Biochemist: How does this 63-residue minibinder sit on its target, a putative gamma-glutamylcyclotransferase from Orbiliaceae?

The target sequence: MDQSTGTSTDFKPTLLFFYGTLRIPSVLKRILNLSEHPILTPAEITGYKIKLWGPYPALVKCEDPAAEGSVPIAGSTYNVTNQTHLQRLNTYEGANYTLESIVLHEISPETGERVAKEGNIYVWNGLPDILKDGVFKPEFFEKK

The starting binder: DLYSENEIYEFLRYIYKEYPNLSIETLIEVFKDIIKKMERQGLFASEDSPELIKRFKEFFENR

The two are predicted to dock like this:
Amino acid sequence: MDQSTGTSTDFKPTLLFFYGTLRIPSVLKRILNLSEHPILTPAEITGYKIKLWGPYPALVKCEDPAAEGSVPIAGSTYNVTNQTHLQRLNTYEGANYTLESIVLHEISPETGERVAKEGNIYVWNGLPDILKDGVFKPEFFEKK
Amino acid sequence: DLYSENEIYEFLRYIYKEYPNLSIETLIEVFKDIIKKMERQGLFASEDSPELIKRFKEFFENR
Repeated sequence: MDQSTGTSTDFKPTLLFFYGTLRIPSVLKRILNLSEHPILTPAEITGYKIKLWGPYPALVKCEDPAAEGSVPIAGSTYNVTNQTHLQRLNTYEGANYTLESIVLHEISPETGERVAKEGNIYVWNGLPDILKDGVFKPEFFEKK
Repeated sequence: DLYSENEIYEFLRYIYKEYPNLSIETLIEVFKDIIKKMERQGLFASEDSPELIKRFKEFFENR
């Protein structure tokens, strides 16, 4: 199994899992300054739950992965291929979120086939006491 | 289009009207951070932030 790409200075593509505002194609296009509509792949993760920071969703690691942590979180993946895009995403999310590595499952929209992949998720990195239970409402970010 | 100051105020107030145990100072800092993220997204103009913060503080002082 050959793991080498043969390049030493290139940015390594980074698979990101989005579960909030970056799943909205118009938002992702604007933040990354894309020329074309981005294509995202359905995916899910386990081991986390969503809480709210104002209108924003935030992943928090579950204390018991066999209980509440077994409930999947639906999201979408996007493969980031340059450092400027990753920097823009980090700036957009801000200091209250941090990237963590995870094994996620991408889901074929045609067949339902689940494929395990190594990816990265934005996890809450702020004060835990300021998060509140609730349901993320993406329509707030899609007004007009 | 940007949300108006009043729309943002009402949304944040509604979310936090039953906020359990944080001090007023902590709540104000939470709102400032949320507003900063909204400004980065283009949802809210920064010129309105001081008045919005004042309205939040008055709301929590009278709850």

Structural biologist: All structures and outcomes here are computed, not measured. The binder's first helix lies against target G54, P55 and F140, and its second against target W53, Y56 and Y92. This is our first template, the design each candidate is built on and compared with until a better one replaces it.

Biochemist: What do D1E, F11L and K37I do?

Structural biologist: They are predicted to impair binding severely, leaving no reliable pose. In helix 2, isoleucine cannot keep K37's salt bridge and hydrogen bond to target E93. That may matter, but the three mutations aren't separated here.

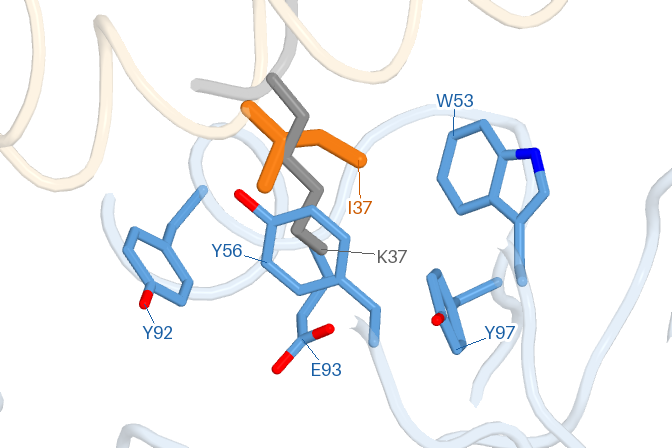
K37I near target W53, Y56 and E93, with the old side chain gray, the new one orange and target residues blue. In every panel, a dashed line is a polar contact in that particular model; the description keeps to bonds found in a majority of the models.

Biochemist: And D33T with L43R?

Structural biologist: That candidate comes out far behind in the prediction, its placement uncertain. D33 originally rests against target W53, and loop residue L43 against target F141, an aromatic surface that may accommodate a charge poorly.

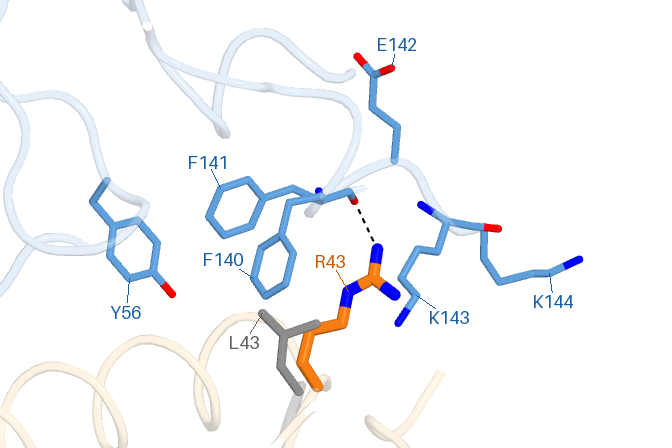
L43R beside target Y56, F140 and F141.

Biochemist: N21D alone?

Structural biologist: Predicted binding is essentially unchanged, so the template stays. Neither side chain at this loop position holds a lasting contact with the target.

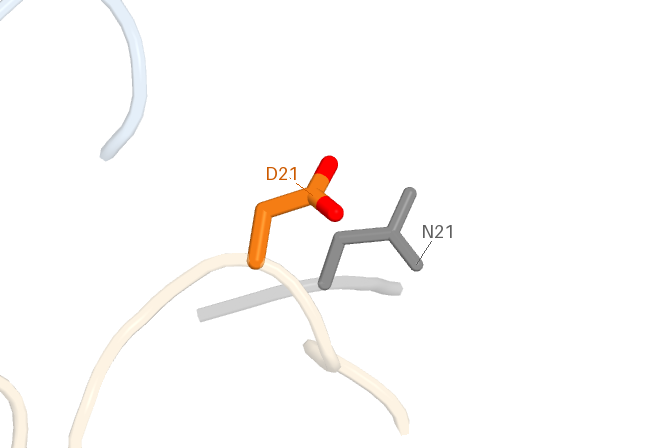
N21D, with no target residue near enough to draw.

Biochemist: How about Y3L, I8L and M38L?

Structural biologist: The model makes binding less likely and finds no convincing pose. Leucine lacks the hydroxyl that lets Y3 hydrogen-bond to target F140's backbone, and it may fit target P55, Y56 and F140 less well than flexible M38. I8 has no regular contact to lose.

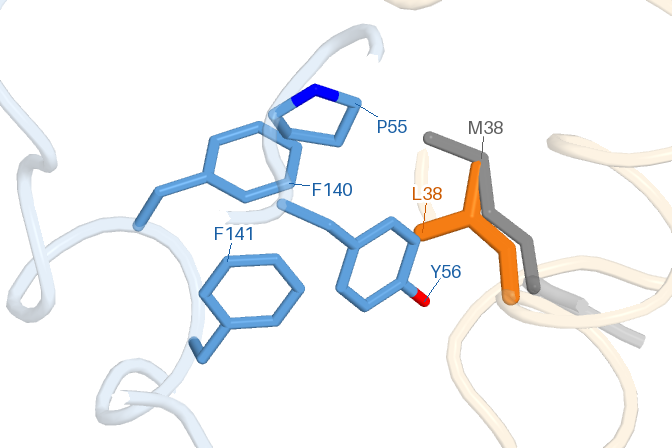
M38L among target P55, Y56, F140 and F141.

Biochemist: L22I and D33E?

Structural biologist: Expect a much weaker binder, with no dependable pose. Loop residue L22 lies against target D129 and I130, and D33 against target W53. Altered branching or extra length may spoil those fits.

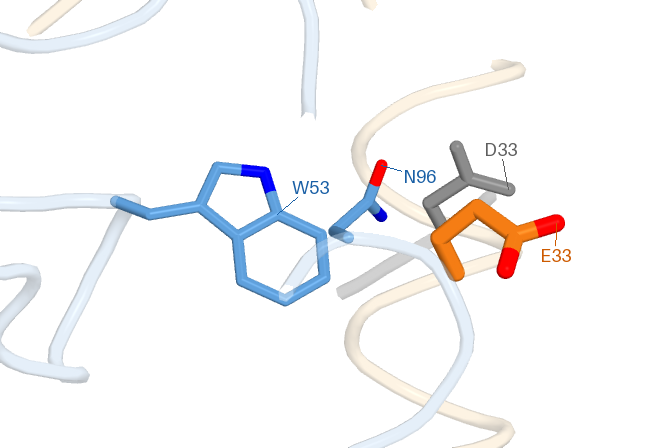
D33E near target W53 and N96.

Biochemist: What about F11L by itself?

Structural biologist: It is predicted to improve binding and becomes the template. Leucine keeps this helix 1 position against target P55 and F140, while binder I15 also reaches P55, perhaps because a smaller neighbor lets the helix settle. So F11L alone doesn't account for the first candidate's result.

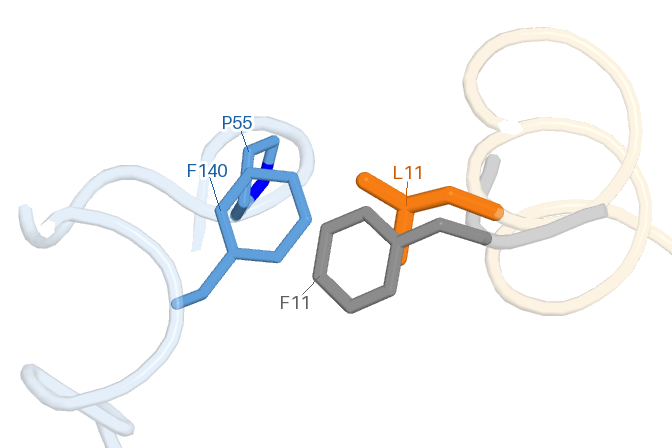
F11L against target P55 and F140.

Biochemist: Then E18Q with Q41G?

Structural biologist: The pair comes out ahead in the prediction, and both carry forward. Position 18 still only grazes target K132. In helix 2, glycine keeps the backbone hydrogen bond to target R30 but gives up glutamine's contacts with target Y56, Y92 and F141. The contacts don't explain the gain.

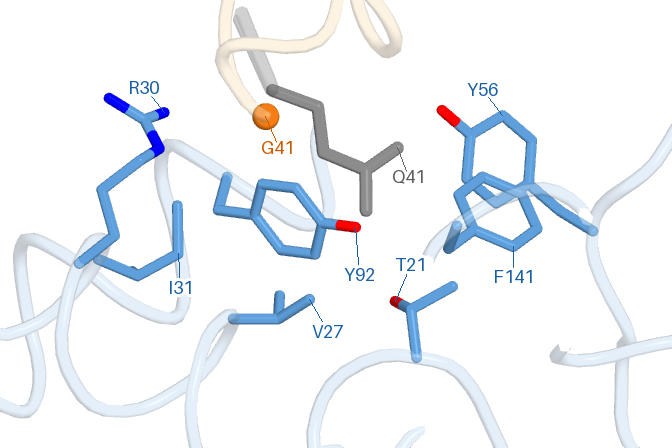
Q41G near target R30, Y56, Y92 and F141.

Biochemist: E7W and T26F?

Structural biologist: Binding becomes far less likely, by the model, and no pose is trustworthy. Tryptophan removes E7's salt bridge to target K143, while phenylalanine adds bulk where T26 just brushes target I130. Either could be responsible.

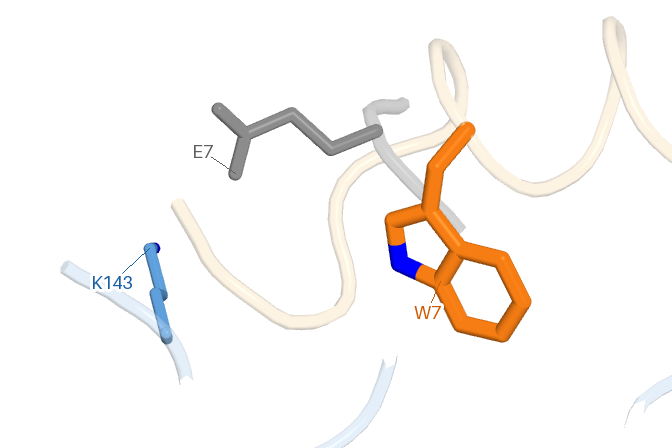
E7W near target K143, with the variant laid onto the earlier design's pose.

Biochemist: And T26R?

Structural biologist: It is expected to be a weaker binder. Arginine reaches from helix 2 to form a salt bridge with target D129, but helix 1 contacts rearrange, and binder I15 leaves target G54 and P55. The new charge pair may not repay that lost packing.

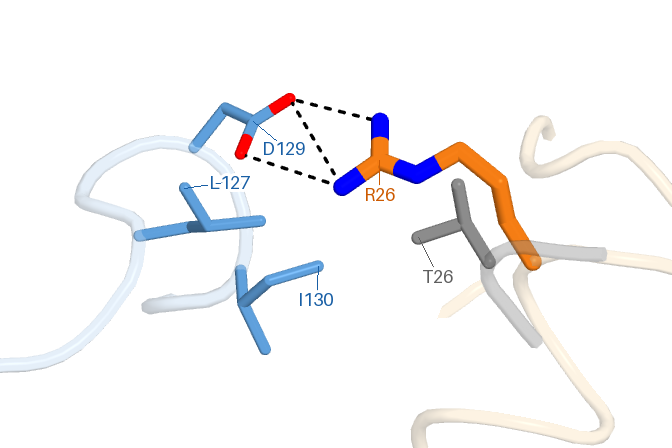
T26R beside target L127, D129 and I130.

Biochemist: What happens with I34F and G42A?

Structural biologist: They fall far behind in the prediction, without a credible pose. I34 sits against target W53, where a ring may be too bulky, though alanine could also strain the loop where G42 skims target R30.

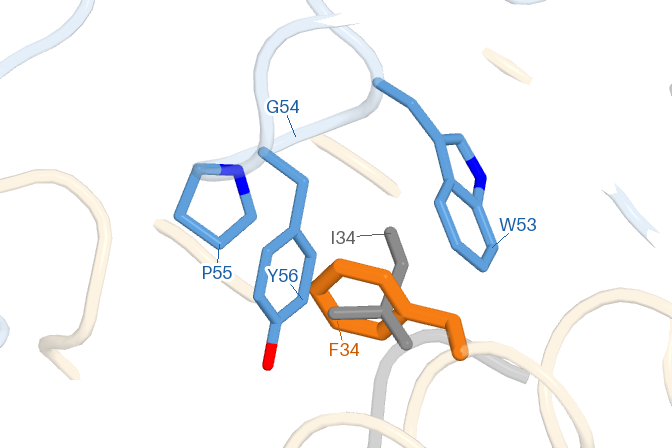
I34F near target W53, G54, P55 and Y56.

Biochemist: Q18W and G42W?

Structural biologist: They are predicted to impair binding greatly. Both positions go from glancing contact to real packing, W18 on target K137, E139 and F140, and W42 on target I31 and Y92. But the binder shifts, V30 losing target I130 and I34 losing target W53. Accommodating the rings seems to displace helix 2.

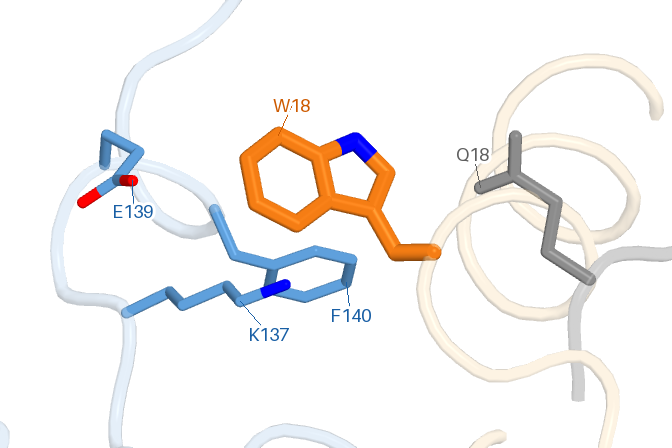
Q18W near target K137, E139 and F140, with the old binder laid onto the new pose.

Biochemist: How do E5L, L11I and N21D fare?

Structural biologist: This candidate is more likely to bind, by the model, and becomes the template. Isoleucine stays on target F140, while positions 5 and 21 make no stable contact. Binder Y14 gains a hydrogen bond to target K137 and packing against target F140. The benefit may be indirect, and no single mutation can claim it.

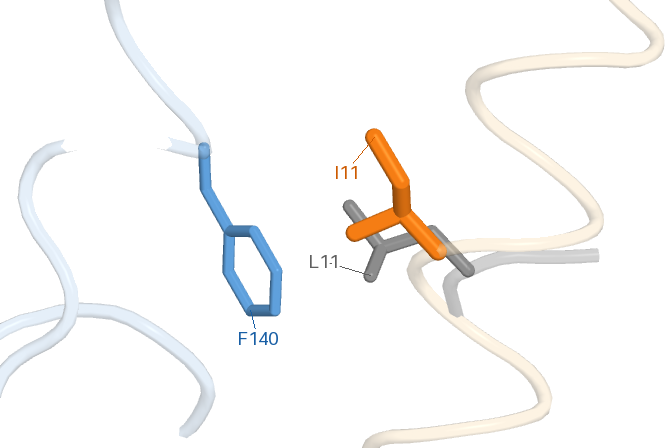
L11I against target F140.

Biochemist: L2Q with K37L?

Structural biologist: A much weaker binder is expected. Position 2 loses its backbone hydrogen bond to target K143. L37 still lies against target Y56 and Y92 but forfeits the salt bridge and hydrogen bond to target E93. Like K37I, this suggests the charge matters, though neither mutation appears alone.

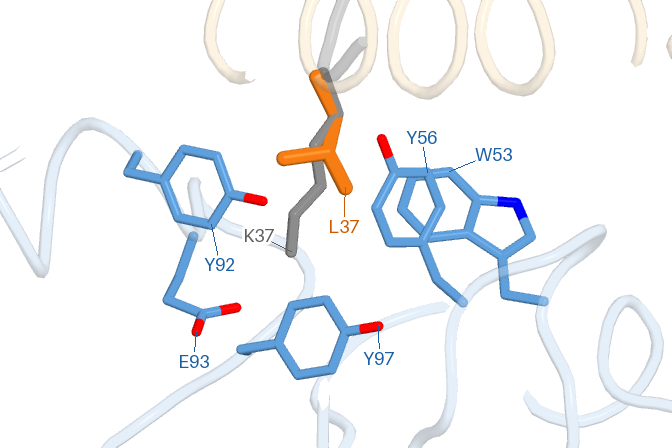
K37L among target W53, Y56, Y92 and E93.

Biochemist: P20K and L43F?

Structural biologist: Together they are predicted to improve binding, and both join the template. Loop position 20 lets go of target K132, while F43 keeps target F141 and adds target V27. The larger nonpolar side chain plausibly fills that patch better, although P20K may contribute.

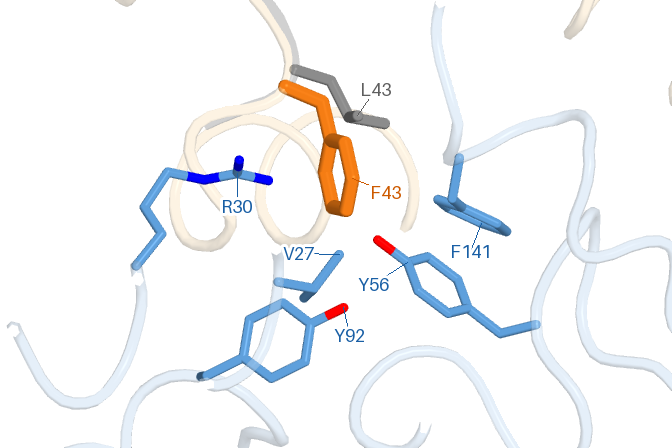
L43F near target V27, R30 and F141.

Biochemist: What of L2V and G41D?

Structural biologist: The prediction puts them far behind. Aspartate adds a salt bridge to target R30 and hydrogen bonds to target Y56 and Y92, yet binder positions 2, 3 and 7 all lose contacts with target K143. That loss, or the cost of burying a charge, may outweigh the additions.

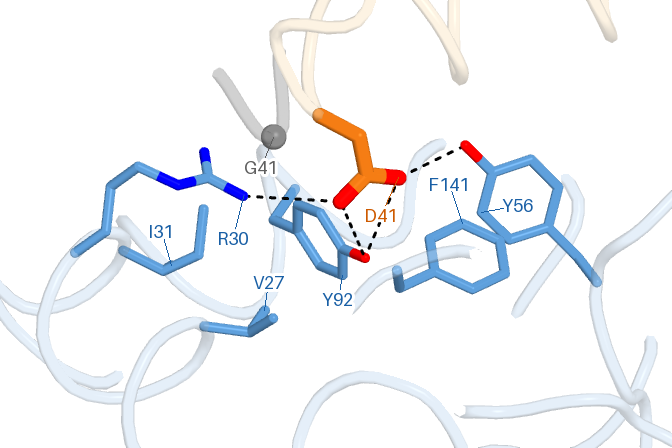
G41D near target R30, Y56, Y92 and F141.

Biochemist: And I15K, Q18F and F43Y?

Structural biologist: By the model, that candidate is much less likely to bind. K15 keeps target G54 but loses target P55 and F140, F18 drops the hydrogen bond to target D133's backbone, and Y43 loses target V27. Polar groups may suit the nonpolar patches poorly, but the effects can't be separated.

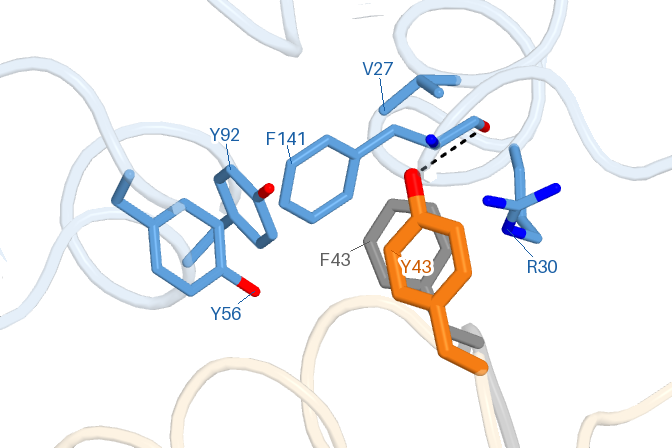
F43Y near target V27, R30 and F141.

Biochemist: Which design is best overall?

Structural biologist: The one carrying E5L, F11I, E18Q, P20K, N21D, Q41G and L43F. It comes out far ahead of the start in the prediction, with a confidently modelled interface.

Its sequence: DLYSLNEIYEILRYIYKQYKDLSIETLIEVFKDIIKKMERGGFFASEDSPELIKRFKEFFENR

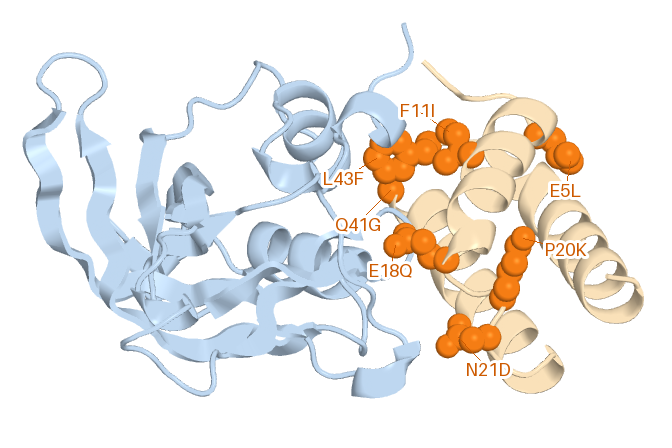
The final complex, with the target pale blue, the binder pale orange and side chains that differ from the start as orange spheres.

Biochemist: So what does this target want from a binder?

Structural biologist: The predictions favor nonpolar packing bordered by polar contacts. On helix 1, that means aliphatic side chains at 11 and 15 for the target's P55 and F140 patch. Further along, binder I34 and M38 cover target W53 and Y56, glycine is accepted at 41, and phenylalanine at 43 spans target V27 and F141.

Around these, the favored design pairs binder K37 with target E93, and binder E7 and the N-terminal loop with target K143. Binder Y14 and Q18 hydrogen-bond to target K137 and D133, respectively, and binder D21, neutral in effect when introduced alone, ends up in a salt bridge with target K132.

The predictions disfavor candidates that remove the charge at 7 or 37, replace D33, put charge at 15, 41 or 43, or add large rings at 18, 34 or 42, though all those warnings come from combined mutations. Above all, they discourage gaining a new contact at the expense of established ones.